The binder covers a broad, largely nonpolar surface on its target, a short chain dehydrogenase from Alteromonadaceae. This surface takes in an exposed strand edge, the helices on either side of it and several nearby loops.

Target sequence: MMPEKRLEDLHTRQLQRYFAVNSIIPALWLKHLVSLFEPGQDARLMFLSARVGSIEDNRLGGWYGYRASKAALNMLVKTAQVEYARRVPGVKLMCYHPGTVDTELSRPFSGGMPRNRRFSTEQAAQYLLSELQKPRAENQAVFVDWRGDKVCW

Starting design, a minibinder of 66 residues: MKDKFKELKELAKKFFKAAGSLPDNPPPVPEIPLTEEEIKELAKKIIKKNKDGVYFFVPDYPIEIN

Predicted complex (target, then binder):
Amino acid sequence: MMPEKRLEDLHTRQLQRYFAVNSIIPALWLKHLVSLFEPGQDARLMFLSARVGSIEDNRLGGWYGYRASKAALNMLVKTAQVEYARRVPGVKLMCYHPGTVDTELSRPFSGGMPRNRRFSTEQAAQYLLSELQKPRAENQAVFVDWRGDKVCW
Amino acid sequence: MKDKFKELKELAKKFFKAAGSLPDNPPPVPEIPLTEEEIKELAKKIIKKNKDGVYFFVPDYPIEIN
């Protein structure tokens, strides 16, 4: 499935697949997890998002299905945190931009990506764990990257 | 506590290896993602396995959770 470069590349089935995987599946996780927590239970739930899903940061355009479905994920997580804060306040939600993981397949196609943002799978996993374990005091969803920097919604 | 983060790290490594994220191209979207019934059952497993503090990243790819 090729990312859309222009409006003529938009197709119903491809759009449906982006939203099914990137938006609906996370929503179903949010739905089925909330009732399983006990009151006062401590938890961190991380949803894999992307910087390109940021509405405020979108200057390049393109990738319609991917951008839109990740923006929808961000909205779902942010909305769900409002309800989670009321029902299971120990459960903190976040959206996470993992950067680019360097695999043998990704190196020839890393054009336009700064080299300091490519990671081995070991590094990517370690960065993910570090952000997942960070203390959270507030019941607002956060959108952060592997460095712990805030990403605009 | 230390052992569950080791398992979670291995799960994350499997995820990133399978996803193969590229900056100029979004990762491929699986044709048959997790079903709602599969998600419901996995959610139960994760909560039971981690009762004393749930730290979890939600996969959008079908990967094995042991």

All structures and binding effects described here are computed, and none is a laboratory measurement.

The binder's first helix lies along the target helix running from Thr121 to Gln133. A long loop then crosses the target and leads into a second helix, which rests near the target's Trp29 and His32. Last comes a short strand that pairs with the target's strand at Arg44 and Met46. We compare each mutant with the baseline, the best design so far, beginning with the starting design.

Together, L42D and F57H probably impair binding. In the baseline, the binder's Leu42, in the second helix, touches the target's Trp29, and its Phe57, in the strand, lies against the target's Met46 and Leu128. The mutant cannot be placed reliably on the target. Both edits bring polar groups to greasy surfaces, a plausible cost, but we cannot divide the blame.

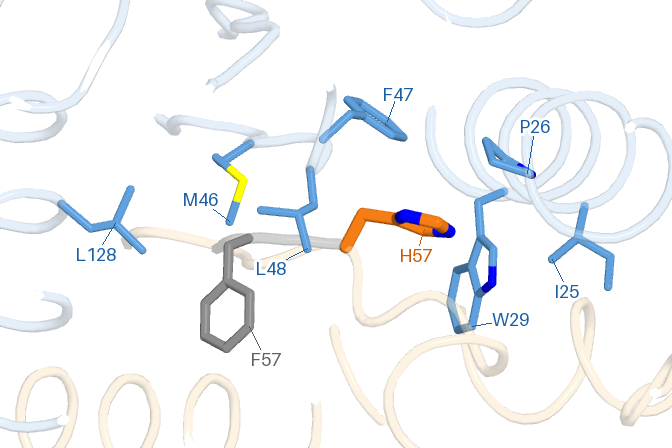
F57H near the target's Trp29, Met46, Phe47, Leu48 and Leu128, with the old side chain in gray, the new one in orange and target residues in blue. Here and below, any dashes link polar atoms that lie close in one sampled model; the discussion ignores those that don't recur across predictions.

Let's talk about K17E. It is predicted to leave binding about the same. Lys17, in the binder's first helix, only grazes the target's Thr121, and glutamate lies more closely against it. Elsewhere, the binder's Leu34 gains the target's Trp29, while its Leu22 loses the target's Ser106. Charge seems to matter little here, and the baseline stays.

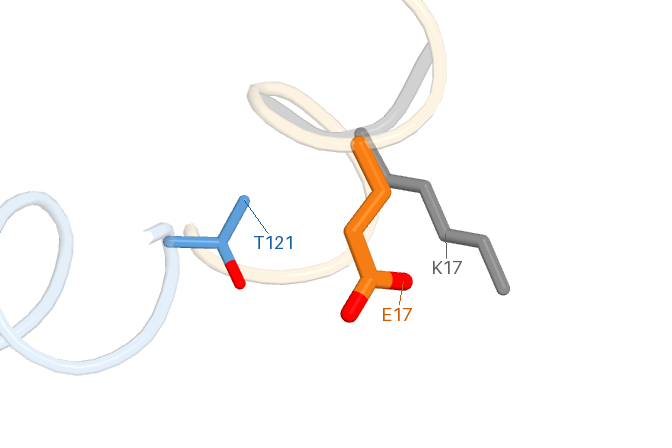
K17E beside the target's Thr121.

With D24P, the binder is expected to bind more tightly. Asp24, in the long loop, only brushes the target's Trp63 and Met113, and proline merely brushes Trp63, so contacts do not explain the gain. Proline restricts backbone motion and may help hold the loop in a useful shape. D24P is carried into the baseline.

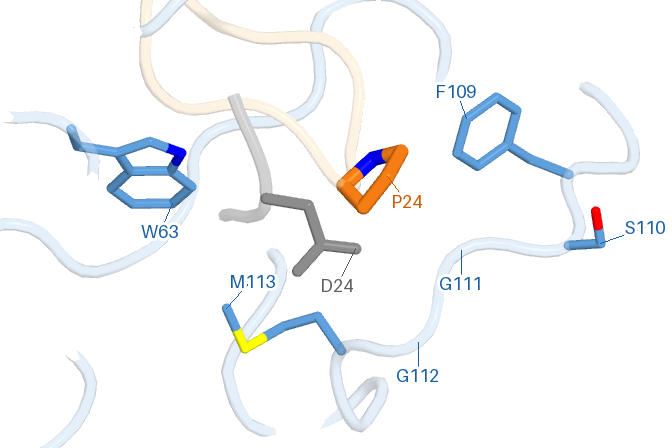
D24P with the target's Trp63 and the stretch from Phe109 to Met113.

In the V54G mutant, predicted recognition of the target is far poorer than in the baseline. Val54, in the binder's strand, nestles against the target's Phe37 and Ala43 and makes backbone hydrogen bonds to Asp42 and Arg44. Glycine keeps only the Arg44 link, and the binder's Phe56 loses the target's Trp29. Valine's branched side chain favors strands, so removing it likely costs both packing and backbone order, despite new hydrogen bonds from the long loop.

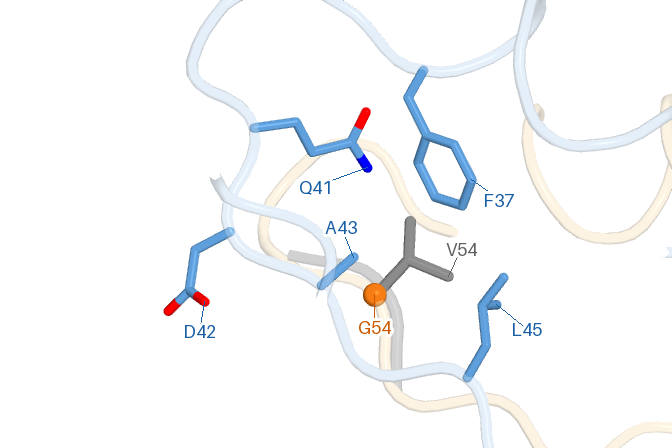
V54G among the target's Phe37, Gln41, Asp42, Ala43 and Leu45.

The pair K13G and S21K probably impairs binding severely. The binder's Lys13, in the first helix, touches the target's Ala125 and forms a salt bridge with Glu122, while its Ser21, in the loop, makes a backbone hydrogen bond to the target's Val101. The mutant has no dependable bound position. Glycine removes the charge and tends to weaken helices, and lysine may crowd the loop, so either could be responsible.

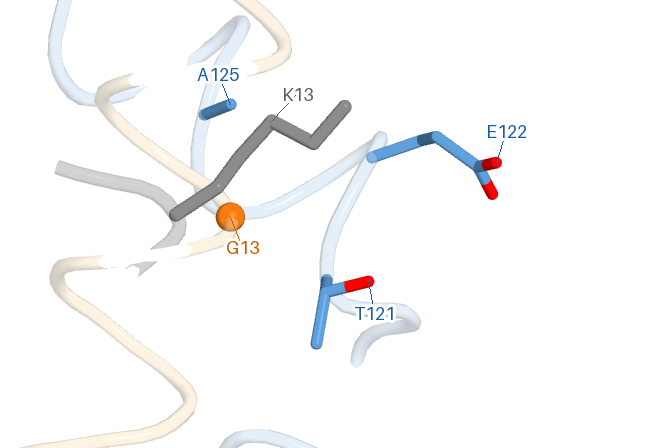
K13G facing the target's Thr121, Glu122 and Ala125.

Let's talk about F57K. It is predicted to hurt binding badly. The binder's aromatic ring against the target's Met46 and Leu128 gives way to a charged chain, and no trustworthy complex emerges. Burying a charge without a partner is expensive. Together with the earlier mutant containing histidine here, this suggests that the site needs a nonpolar side chain.

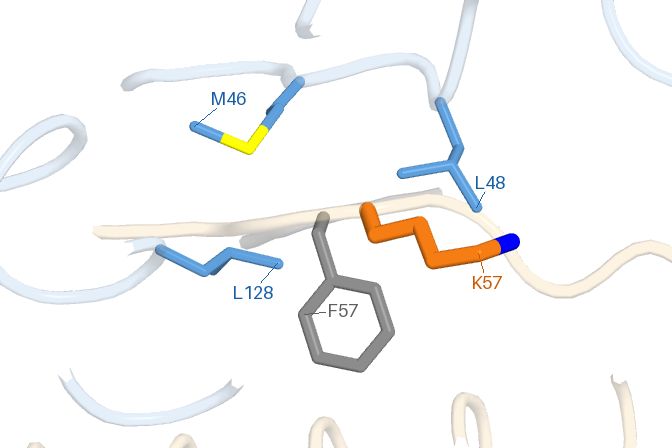
F57K with the target's Met46, Leu48 and Leu128.

With I39A and V58A, the binder is expected to bind far less tightly. Its Ile39, in the second helix, sits against the target's Ile25, Leu28 and Trp29. Its Val58, in the strand, meets the target's Trp29 and Phe47 and hydrogen-bonds through the backbone to Met46. The mutant's placement is uncertain. Both edits remove nonpolar bulk around the same tryptophan, and this mutant alone cannot tell us which matters more.

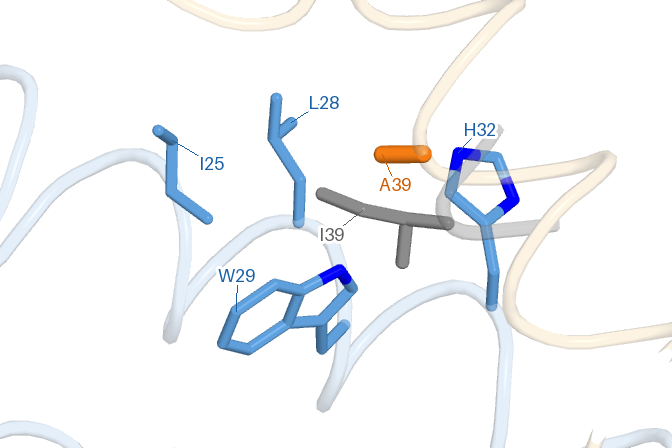
I39A near the target's Ile25, Leu28, Trp29 and His32.

In the F5T mutant, computed recognition is poorer than in the baseline. Phe5, early in the binder's first helix, rests against the target's Gln133, and threonine hydrogen-bonds to that residue instead. The binder's Ala43 also loses the target's His32. An exposed hydrogen bond competes with water and probably cannot repay the loss of a broad ring.

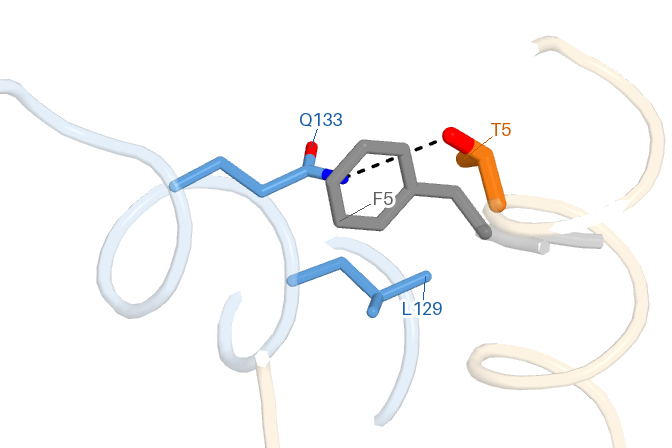
F5T beside the target's Leu129 and Gln133.

F16V probably impairs binding. The binder's Phe16 reaches from the first helix into a pocket lined by the target's Pro98, Val101, Thr121, Ala124, Ala125 and Leu128. Valine reaches only Thr121 and Ala124, and although some contacts form elsewhere, the binder's Val54 loses its hold on the target's Phe37, Asp42 and Ala43. Being nonpolar is apparently not enough when the side chain is too short to fill the pocket.

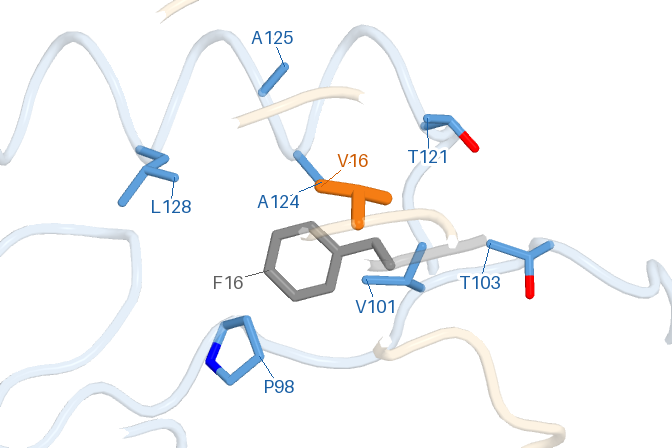
F16V in the pocket formed by the target's Pro98, Val101, Thr121, Ala124, Ala125 and Leu128.

Let's talk about K9Y. It makes little predicted difference to binding. Lys9, in the binder's first helix, forms a salt bridge with the target's Glu122 and lies along Gln126 and Leu129. Tyrosine keeps the latter contacts and adds Ala125, but Glu122 loses its salt bridges to both this position and the binder's Lys13. Added packing may offset the lost charge pairing, and the baseline is unchanged.

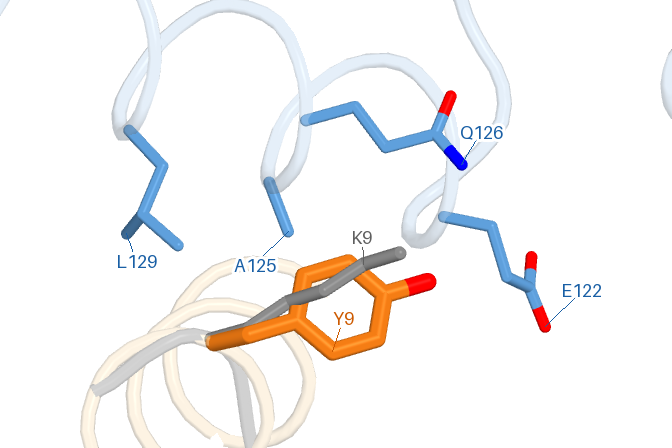
K9Y with the target's Glu122, Ala125, Gln126 and Leu129.

With F5S and P26W, the binder is expected to bind much less tightly. Serine, like threonine, replaces the binder's Phe5 ring with a hydrogen bond to the target's Gln133. In the loop, the binder's Pro26 fits against the target's Pro3, Trp63 and Tyr66, whereas tryptophan leaves that site and only skims Leu105. The bulky ring may displace the loop, though the edits' separate effects are unknown.

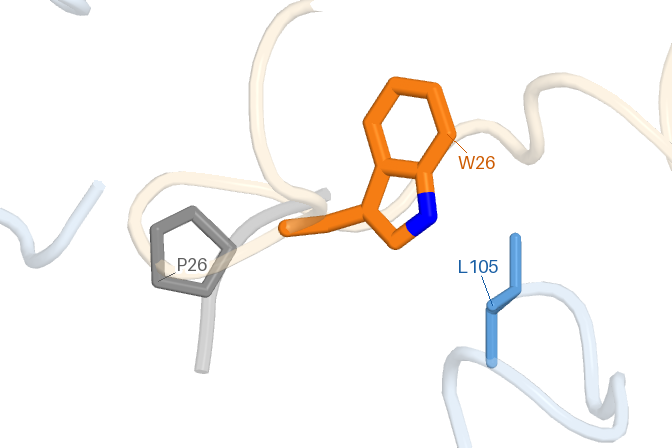
P26W near the target's Leu105, with the old binder laid onto the new pose.

In the S21A mutant, modelled recognition falls below the baseline's. The binder's Ser21 makes a backbone hydrogen bond to the target's Val101, while alanine has no lasting contact. Alanine has the same backbone groups, so the effect is presumably indirect. Serine's small polar side chain may help position the loop.

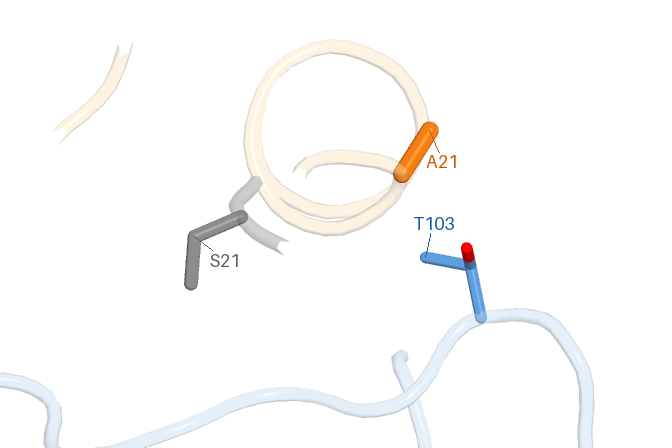
S21A near the target's Thr103, with the old binder laid onto the new pose.

Combined, P23S and I47V probably make little difference to binding. The binder's Pro23, in the loop, touches the target's Thr100 and Arg118, and serine lets go of both. At position 47 in the second helix, valine keeps isoleucine's contacts with the target's Leu36 and Phe37 but misses Leu33. The binder's Ser21 gains a hydrogen bond to the backbone of the target's Val101, which may compensate. Neither edit is kept.

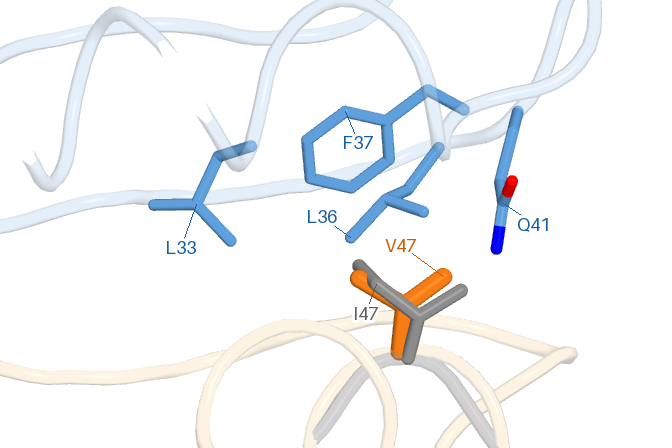
I47V with the target's Leu33, Leu36, Phe37 and Gln41.

Let's talk about E36D. It is predicted to hurt binding. Glu36, in the binder's second helix, touches the target's Leu28, forms a salt bridge with Lys31 and hydrogen-bonds to His32. Aspartate keeps all of this and adds a backbone hydrogen bond with His32, so the contacts do not account for the decline. Its shorter reach or lower preference for helices might.

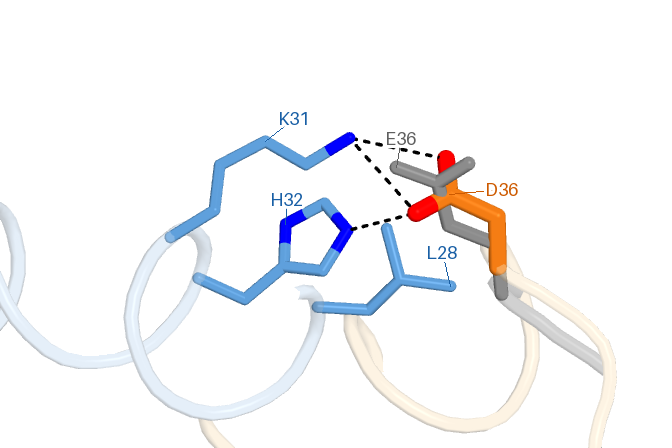
E36D facing the target's Leu28, Lys31 and His32.

With E31A, the binder is expected to bind less tightly. Glu31, in the long loop, is only marginally in contact with the target's Arg17, and the same is true of alanine. Direct contacts therefore offer little explanation. Opposite charges attract at a distance, however, and the edit may remove such an attraction.

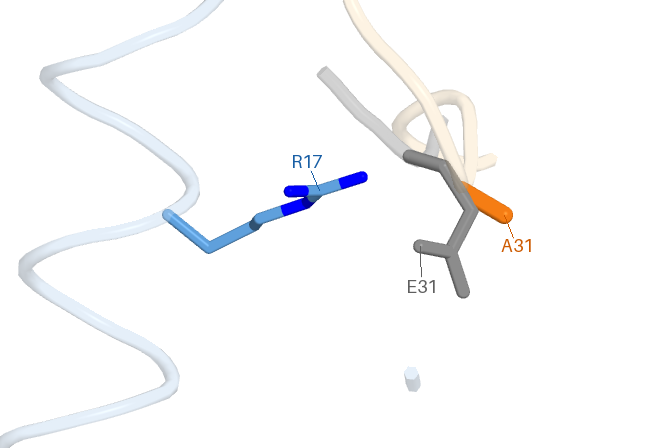
E31A near the target's Arg17.

In the mutant with F15V and F16Y, predicted recognition is poorer than in the baseline. Both edits lie in the binder's first helix. Phe15 covers the target's Leu48, which valine hardly reaches. Tyrosine at 16 stays in the pocket but loses the target's Thr121 and Ala125, and the binder's Lys13 also slips off Ala125. Lost bulk at 15, an awkward hydroxyl at 16, or both could be at work.

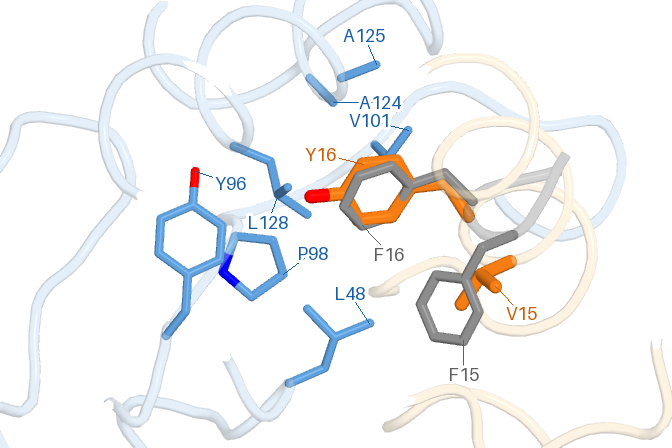
F16Y and F15V with the target's Leu48, Tyr96, Pro98, Val101, Ala124, Ala125 and Leu128.

Together, V29L and V58A probably improve binding. In the binder's loop, leucine at 29 keeps valine's contacts with the target's Met1, Arg17 and Tyr18 and extends to Val21. Alanine at 58 preserves the contacts with the target's Trp29, Phe47 and Met46. Elsewhere, the binder's Ile39 gains the target's His32, and its Asp60 gains the target's Ile25.

Leucine's longer reach is a plausible benefit, but neither edit is tested alone. Since alanine at 58 is tolerated here, I39A becomes the likelier cause of the earlier predicted loss. Both V29L and V58A join the baseline.

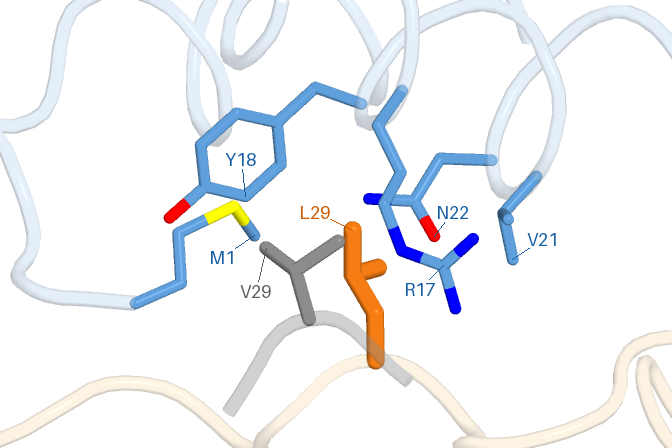
V29L among the target's Met1, Arg17, Tyr18, Val21 and Asn22.

Let's talk about L22D. It is predicted to help binding. In the baseline, the binder's Leu22 leans on the target's Glu104, while aspartate makes no persistent contact. Its neighbor Ser21 now hydrogen-bonds to the backbone and side chain of the target's Thr103, the binder's Phe5 gains the target's Leu129, and its Pro23 loses the target's Thr100. A polar residue facing water may let the loop settle better, although similar Ser21 bonds also appear in poorer mutants. L22D is carried forward.

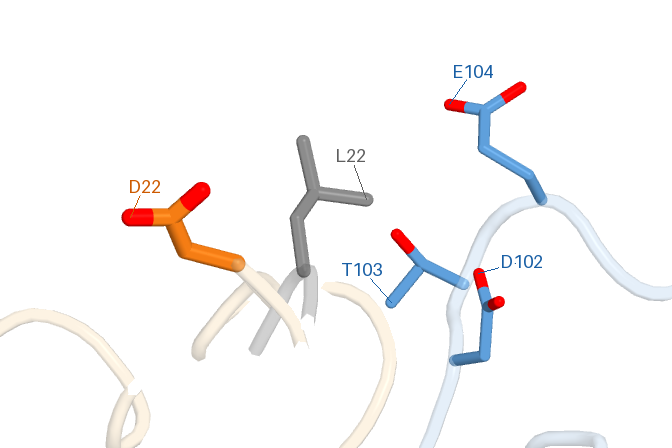
L22D with the target's Asp102, Thr103 and Glu104.

The best design overall thus carries L22D, D24P, V29L and V58A. Its interface is modelled with confidence, and its predicted binding is far better than that of the starting design.

Final design: MKDKFKELKELAKKFFKAAGSDPPNPPPLPEIPLTEEEIKELAKKIIKKNKDGVYFFAPDYPIEIN

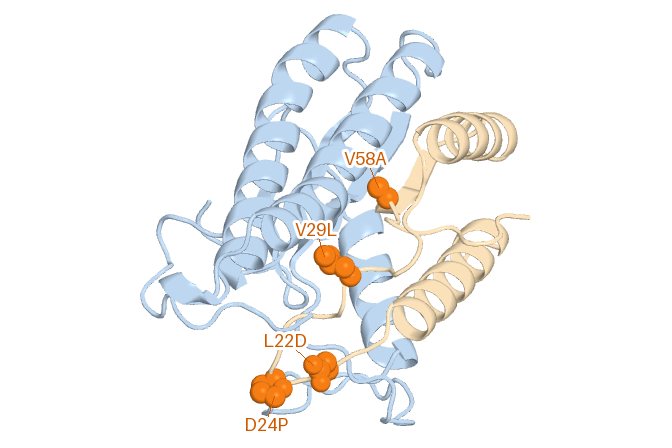
The whole final complex, with the target in pale blue, the binder in pale orange and side chains that differ from the start as orange spheres.

What does this target want from a binder? The predictions favor well-fitted nonpolar anchors: phenylalanine at binder position 16 for the pocket by the target's Val101 and Leu128, a ring at 5 near the target's Gln133, and a branched side chain at 54 and a nonpolar ring at 57 to support strand pairing. Paired edits suggest, less firmly, keeping the binder's Phe15, Pro26, Ile39 and Leu42.

In the binder's loop, the predictions favor serine at 21, aspartate at 22, proline at 24 and glutamate at 31, with leucine at 29 accompanied by alanine at 58 in the strand. Glutamate is preferred to aspartate at 36, opposite the target's Lys31 and His32, while binder positions 9 and 17 appear more forgiving. The predictions argue against shrinking the anchors, putting charge into nonpolar sites, introducing glycine into the strand and trading a well-seated ring for an exposed hydrogen bond.